# A nanobody against a Spo0A C-terminal domain

An arginine on one of the target's helices offered a binder two kinds of chemistry: a charged tip for hydrogen bonding and a long hydrocarbon stem to lie against. It belonged to a sporulation initiation factor Spo0A C-terminal domain-containing protein from Cuneatibacter sp. NSJ-177, and the binder was a nanobody of 119 residues.

Target sequence, possibly one domain of the protein: MYTKLVKSVILRIAGRPTAIGYRQLTKAVTLVYQSGGTDRNLTTVIYPQIAEEMGSTPQTVARNIARAVEDCWEHGDRKNLEGIARRRLNEKPSPGELIYYIYQYCADMLDGRIKQ

Starting nanobody: QVQLVESGGGLVQAGGSLRLSCAASGYTLRNFFVGWYRQAPGKERELVAGILVADGSTYYADSVKGRFTISRDNAKNTVYLQMNSLKPEDTAVYYCAAGRLNRLPDVYWGQGTQVTVSS

Co-folded model of the target and the binder:
């Protein structure tokens, strides 16, 4: 359920949702959720785990996710992006920030913490 | 505006069954996640079952797997929770909530319905 909810949310913010970086972004958010929501180091923990699972390198994973973040910002629905962040965004979020926004929004929705 | 109306709660003996309904008005639930939550006195609210209405994907808490079934009726714009083999520990106020996926951050809550399971 959590992973499918994350995918549904990503579809609402993505410009070009078929890019590999969105699949890897989904995995990154899911790994954060599985760890109980603690902020984990992207370069030493999260990206290496994705790279191992998908037969890639941490550097390639980082690049693909960074491209997905840029696509959300440049070509996606900015209103939805600000909706999941629950704040106005004056500049493109970092990969870590976007991962956290998606994680927290989806977790709060499932836990019943999002008010009308 | 989406309004959610819950029904089907009540008093039942252990081992019995109830079916809860969450009827939506004002908008179709197609682009929503719908969850059934419960809150017993002195406890935090917990997700019991959920459904992504568009594709029918479901979730169940481990404590209810095999006993509860969430389903949808798109024609009636309604989500159901079939609760079988009820136990006293299922006693709680049950809420439905709907989170709109095509326009984040919209989440809507029902008023809640009491389920009481007596031994």
């Amino acid at each position: 359920m959590y992973t499918k909810l994350v995918k549904s949310v990503i579809l609402r913010i993505a410009g070009r949702p078929t890019a590999i970086g969105y699949r890897q972004l989904t995995k990154a958010v899911t790994l954060v959720y599985q760890s109980g929501g603690t902020d984990r180091n992207l370069t030493t923990v999260i990206y290496p785990q994705i790279a191992e699972e998908m037969g890639s390198t941490p550097q390639t994973v980082a690049r693909n996710i960074a491209r997905a973040v840029e696509d959300c910002w440049e070509h996606g629905d900015r209103k939805n992006l600000e909706g999941i962040a629950r704040r106005r965004l004056n500049e493109k979020p970092s990969p870590g920030e976007l991962i956290y926004y998606i994680y927290q929004y989806c977790a709060d929705m499932l836990d019943g913490r999002i008010k009308q | 505006q989406v309004q959610l109306v819950e029904s089907g709660g009540g008093l039942v003996q252990a081992g019995g069954s109830l079916r809860l309904s969450c009827a939506a008005s004002g908008y179709t639930l197609r682009n929503f996640f719908v969850g059934w939550y419960r809150q017993a006195p002195g406890k935090e609210r917990e997700l019991v079952a959920g459904i992504l209405v568009a594709d029918g994907s479901t979730y169940y808490a481990d404590s209810v797997k095999g006993r509860f079934t969430i389903s949808r009726d798109n024609a009636k714009n309604t989500v159901y929770l079939q609760m079988n083999s009820l136990k006293p520990e299922d006693t709680a106020v049950y809420y439905c909530a709907a989170g709109r996926l095509n326009r984040l951050p919209d989440v809507y809550w029902g008023q809640g319905t009491q389920v009481t399971v007596s031994s």

Every structure and binding effect described here was predicted by computer, and none was measured. Numbering runs sequentially along each chain and follows no antibody scheme. Each candidate was made from, and compared with, the running best.

In the starting model, the nanobody's CDR1 and CDR3 met that arginine, the target's R12. CDR2 covered the target's M1, K4 and L5, while framework residues and the end of CDR3 lay along its tail, from M109 to Q116.

## The middle of CDR3 and the target's helices

The first candidate combined N102K and L104F in CDR3, and predicted affinity fell sharply. The binder's N102 had rested against the target's R12, and L104 against its I84 and Y105, but the variant could not be placed with confidence. A lysine beside an arginine might be repelled, and a phenyl ring might crowd the helices, though the pairing left the cause open.

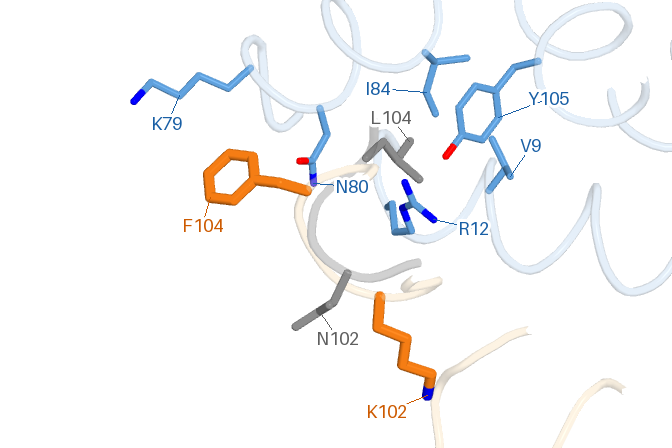
L104F and N102K near the target's V9, R12, N80, I84 and Y105, with old side chains gray, new ones orange and target residues blue. Only one of the repeated predictions is pictured each time, with dashes for its possible hydrogen bonds; the text follows the consensus of the predictions, so the two can differ.

G50R in CDR2, together with R103H in CDR3, was computed to be strongly unfavorable. The binder's G50 had only grazed the target's M1, and R103 its N80. No reliable pose emerged, although a long arginine may not fit where a glycine sat.

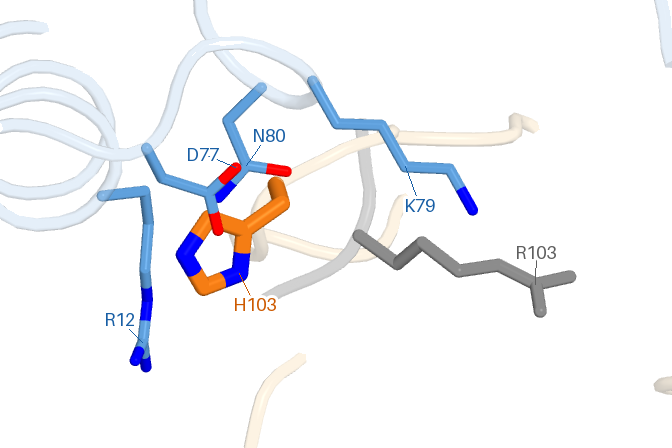
R103H, laid onto the earlier design's pose, with the target's R12, D77, K79 and N80.

R103H alone was predicted to diminish binding, again leaving the pose uncertain. The arginine's faint contact with the target's N80 did not explain this. The drop was smaller than for the pair, suggesting that G50R had carried a cost of its own.

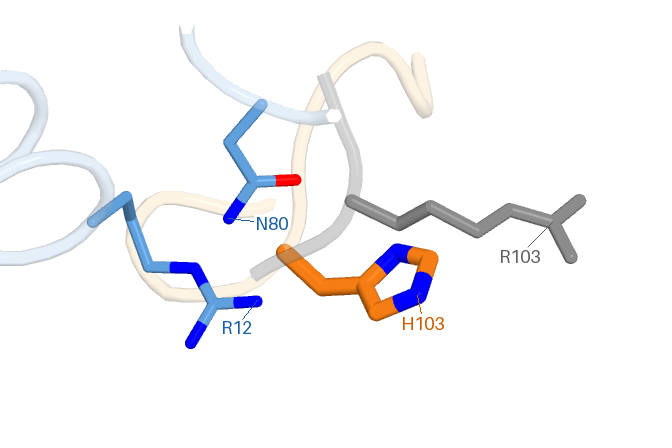
R103H beside the target's R12 and N80.

With G99F and N102V, both in CDR3, predicted affinity rose. Glycine had scarcely reached the target's M109, whereas phenylalanine packed against both M109 and I114. Valine kept the contact with the target's R12, and the binder's V107 gained one with K115. Covering hydrophobic surface with a ring was a plausible source of the gain, but neither substitution was tested alone. Both entered the running best.

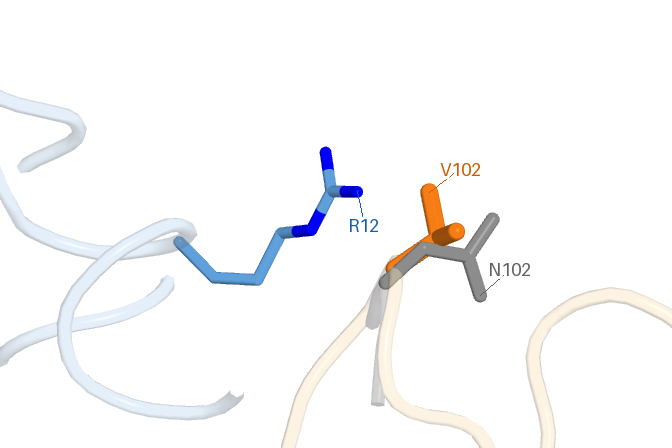
N102V beside the target's R12.

## CDR3 between the helices and the tail

V107E was predicted to diminish binding severely. The binder's valine had lain against the target's I114, K115 and Q116, and with glutamate there was no trustworthy pose. Despite the nearby lysine, a carboxylate may have been too costly to shield from water beside the isoleucine.

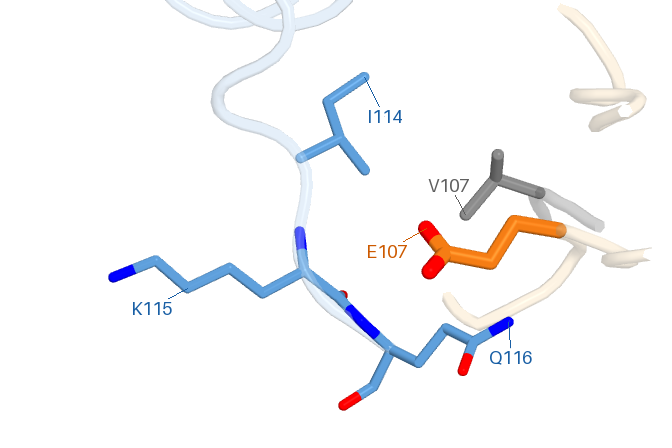
V107E with the target's I114, K115 and Q116.

Predicted affinity rose steeply with P105G. The binder's proline had pressed on the target's G83 and Y105, and glycine instead made a backbone hydrogen bond to that tyrosine. Nearby, the binder's R103 formed a salt bridge with the target's D77 and a hydrogen bond to N80, while L104 reached R12. Replacing proline frees both a backbone NH and the chain's rotation, which probably let the loop settle against the helices. This candidate became the running best.

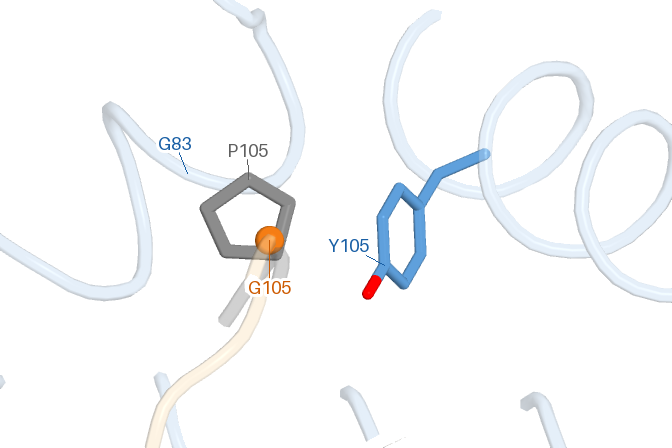
P105G with the target's G83 and Y105.

V107A left predicted affinity about level and was not kept. Alanine retained the target's I114 but lost K115. Elsewhere, the binder's W109 gained the target's Q116, and F33 lost L5. Taken with the glutamate result, this suggested that staying nonpolar mattered more here than size.

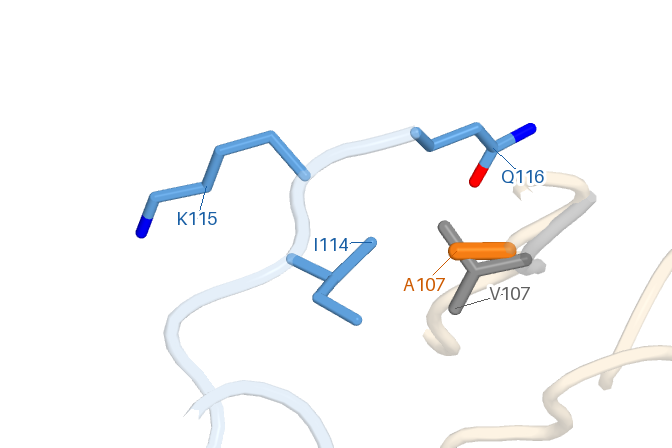
V107A with the target's I114, K115 and Q116.

L104F, now on its own, was computed to be highly unfavorable. The binder's leucine had nestled among the target's V9, R12, N80, I84 and Y105, with a backbone hydrogen bond to N80. Phenylalanine kept those neighbors and added G83 but no longer showed that bond, while the binder's V102 made one to N80. The ring probably fitted the hollow less well despite touching more of it, which may also have hurt the first candidate.

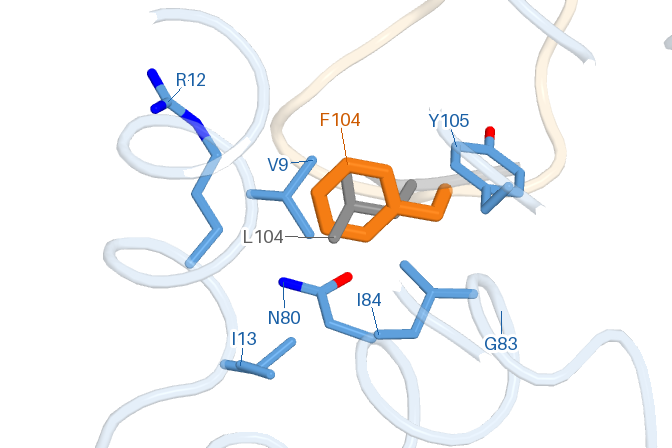
L104F among the target's V9, R12, I13, N80, G83, I84 and Y105.

## The base of CDR3 and the edge of CDR2

R100D was predicted to boost binding and joined the running best. The arginine had made no lasting contact, and aspartate only brushed the target's Y105. The gains lay elsewhere: a backbone hydrogen bond from the binder's V102 to the target's N80, and packing of W109 on Q116. The effect was presumably indirect, perhaps through the shape of the loop.

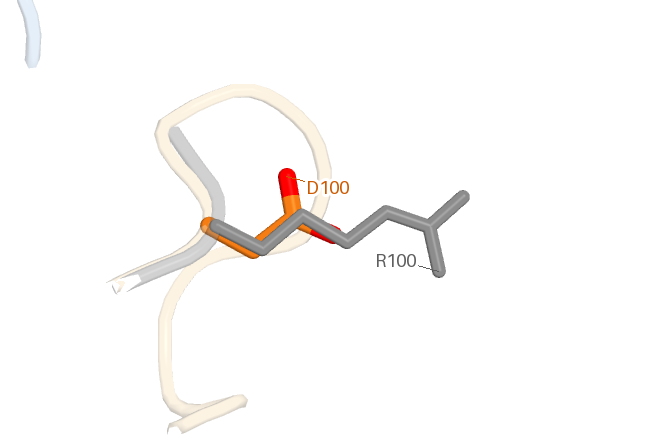
R100D, with no target residue close enough to be drawn.

In CDR2, S57A was computed to be roughly neutral and was set aside. Alanine still lay against the target's K4 but could not make serine's hydrogen bond to it. That bond evidently contributed little, as is common where water can take over.

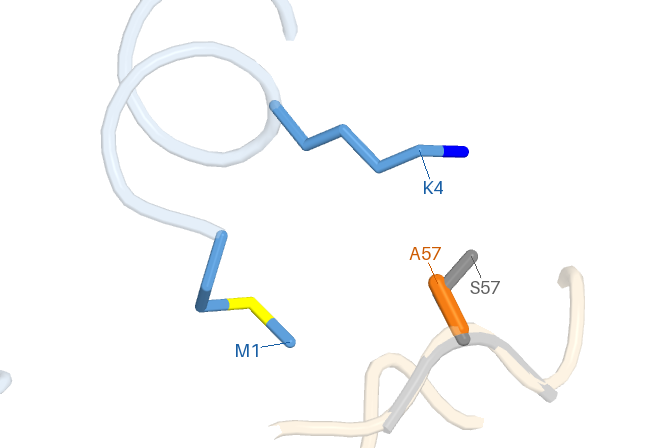
S57A with the target's M1 and K4.

Predicted affinity fell with F99M. Methionine touched the target's M109 and I114 just as phenylalanine had, but contacts along the tail rearranged. The binder's W109 traded its packing on G112 and its hydrogen bond to the I114 backbone for packing on I114, and V107 lost the target's Q116. A rigid ring may have supported this arrangement better than a flexible chain.

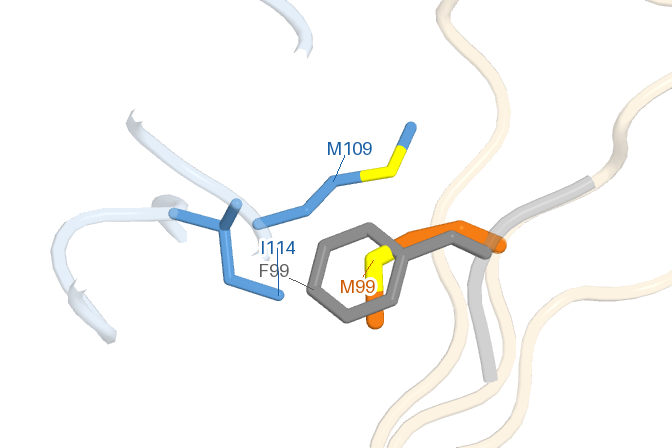
F99M with the target's M109 and I114.

D100I brought a large fall in predicted affinity. Isoleucine lost even the aspartate's light touch on the target's Y105, and the nanobody shifted. Its F32 moved onto the target's S8, V9 and R12, while F33 lost L5 and L110, and L52 lost M1. A branched hydrophobic side chain may have reshaped the base of CDR3 enough to disturb the whole fit.

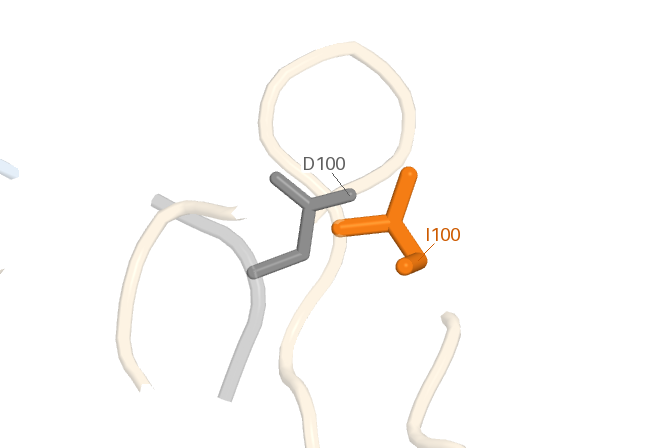
D100I, with no target residue near enough to be shown.

Y108L made no clear difference to predicted affinity, so the tyrosine stayed. It had leaned on the target's Q116, which leucine hardly reached. This contact at the very end of the target chain appeared dispensable.

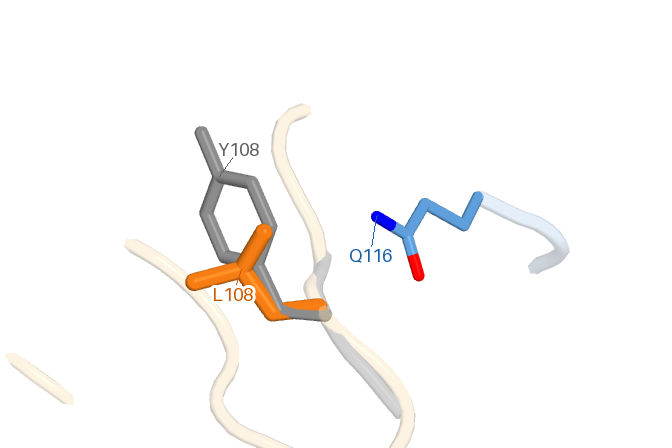
Y108L beside the target's Q116.

Predicted affinity also held steady with T58K in CDR2, which was not carried forward. Threonine and lysine both only skimmed the target's M1, although the binder's L52 lost its contact with L5. So peripheral a position probably left the new charge in solvent.

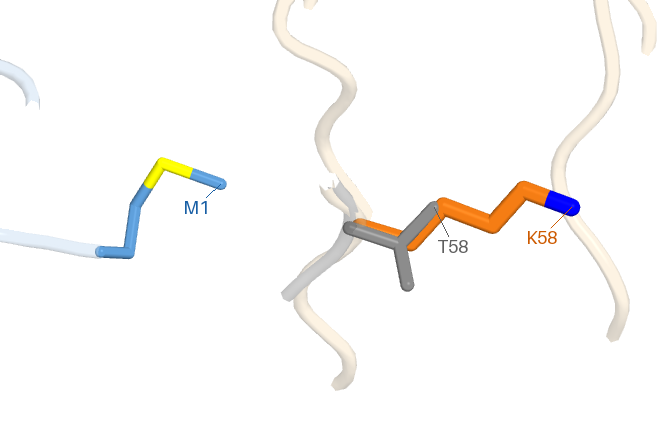
T58K beside the target's M1.

## CDR2 and CDR3 along the N-terminal helix

The pair Y59D in CDR2 and L101P in CDR3 was computed to be very unfavorable. Aspartate still contacted the target's M1, but offered a charge where tyrosine had offered a ring. Leucine had lightly touched the target's S8, R12 and M109, and proline grazed only R12. Poorer cover for the methionine, a stiffened loop, or both could have been responsible.

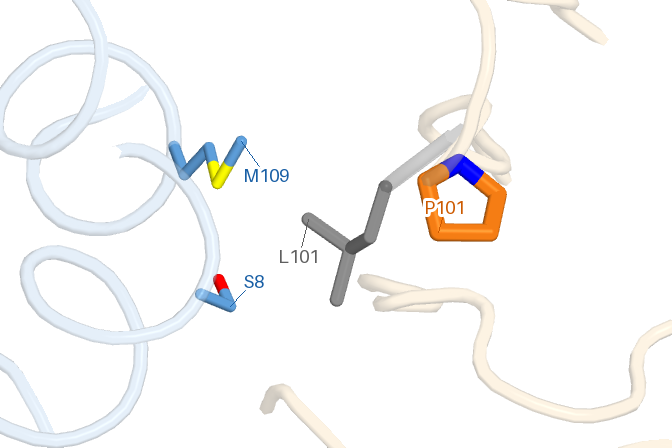
L101P with the target's S8 and M109.

L52V was predicted to diminish binding. The binder's leucine had spanned the target's M1, K4 and L5, and the shorter valine missed L5. The binder's F33 also lost the target's L110, and hydrogen bonds from S57 to K4 and from W109 to Q116 disappeared. New packing elsewhere did not compensate. Leucine's reach probably helped seat this whole face of the nanobody.

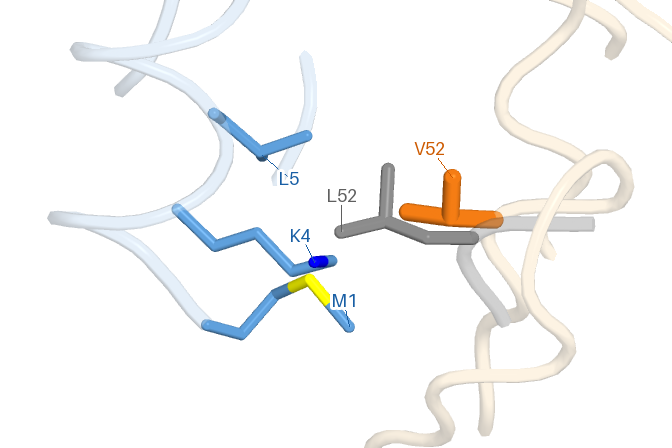
L52V with the target's M1, K4 and L5.

V102E was computed to be about neutral, and valine was retained. Glutamate preserved the packing on the target's R12 and the backbone hydrogen bond to N80, and added a salt bridge with R12. The binder's L52 meanwhile lost the target's L5. The attraction of an exposed ion pair may only just have repaid the cost of displacing its water.

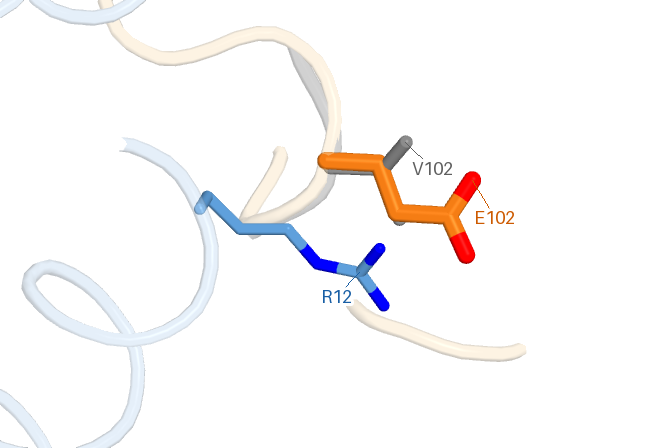
V102E beside the target's R12.

When S57G was combined with R103E, predicted affinity fell a long way. Glycine gave up both the hydrogen bond and the packing with the target's K4. Glutamate merely brushed the target's N80, as the arginine did in the running best. The binder's F33, V107 and W109 also lost the target's M1, Q116 and G112, respectively. A looser CDR2 or a negative charge near the target's D77 might have been responsible, but the two could not be separated.

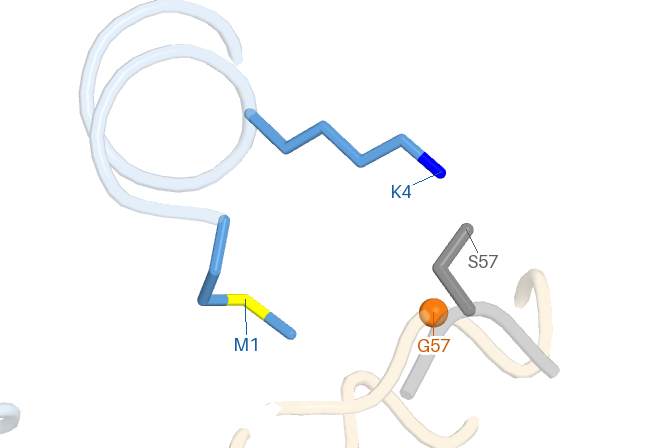
S57G with the target's M1 and K4.

D100S left predicted affinity essentially unchanged, and aspartate remained. Serine likewise only grazed the target's Y105, while the binder's L101 gained packing on S8. Since aspartate and serine both fared better than arginine or isoleucine, this position seemed to prefer a small polar residue, with no need for negative charge.

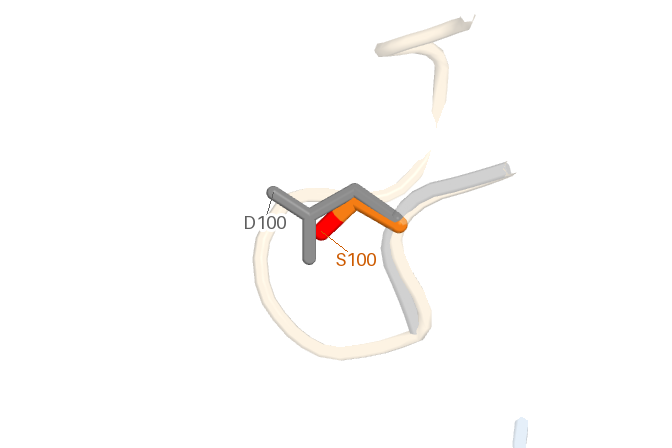
D100S, with no target residue within drawing range.

## The interface as a whole

The best design overall carried G99F, R100D, N102V and P105G, all in CDR3. Its interface was modelled with confidence, and its predicted affinity was far above that of the starting nanobody.

Final sequence: QVQLVESGGGLVQAGGSLRLSCAASGYTLRNFFVGWYRQAPGKERELVAGILVADGSTYYADSVKGRFTISRDNAKNTVYLQMNSLKPEDTAVYYCAAFDLVRLGDVYWGQGTQVTVSS

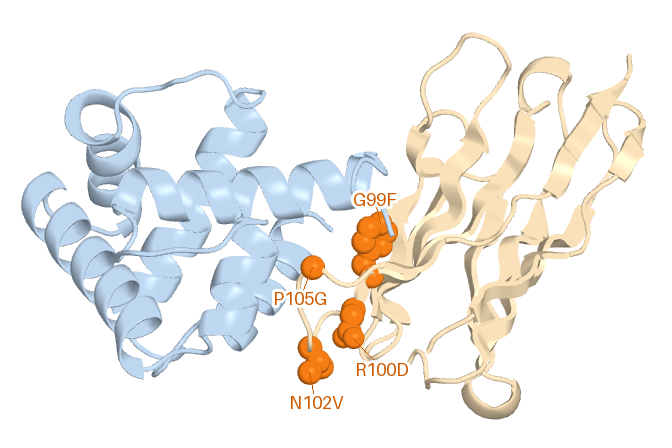
The whole final complex, with the target pale blue, the binder pale orange and the side chains that differ from the start as orange spheres.

Against this target, the predictions favored well-fitted hydrophobic side chains: on the binder, phenylalanine at 99 over the target's M109 and I114, leucine at 104 among V9, R12, N80 and I84, and leucine at 52 across M1, K4 and L5. They also favored glycine at binder position 105, whose backbone bonded to the target's Y105, a small polar residue at 100, a small nonpolar one at 107, and keeping arginine at 103. The binder's F33, Y37, L47 and W109 covered the target's N-terminus and tail, and D55 paired with K4, but none of these was varied.

Binder positions 57, 58, 102 and 108 tolerated the single substitutions tried, and a salt bridge to the target's R12 brought no predicted benefit. The choices to avoid, by the same predictions, were a ring at 104, proline at 105, glutamate at 107, isoleucine or arginine at 100, methionine at 99, histidine at 103 and a shorter side chain at 52.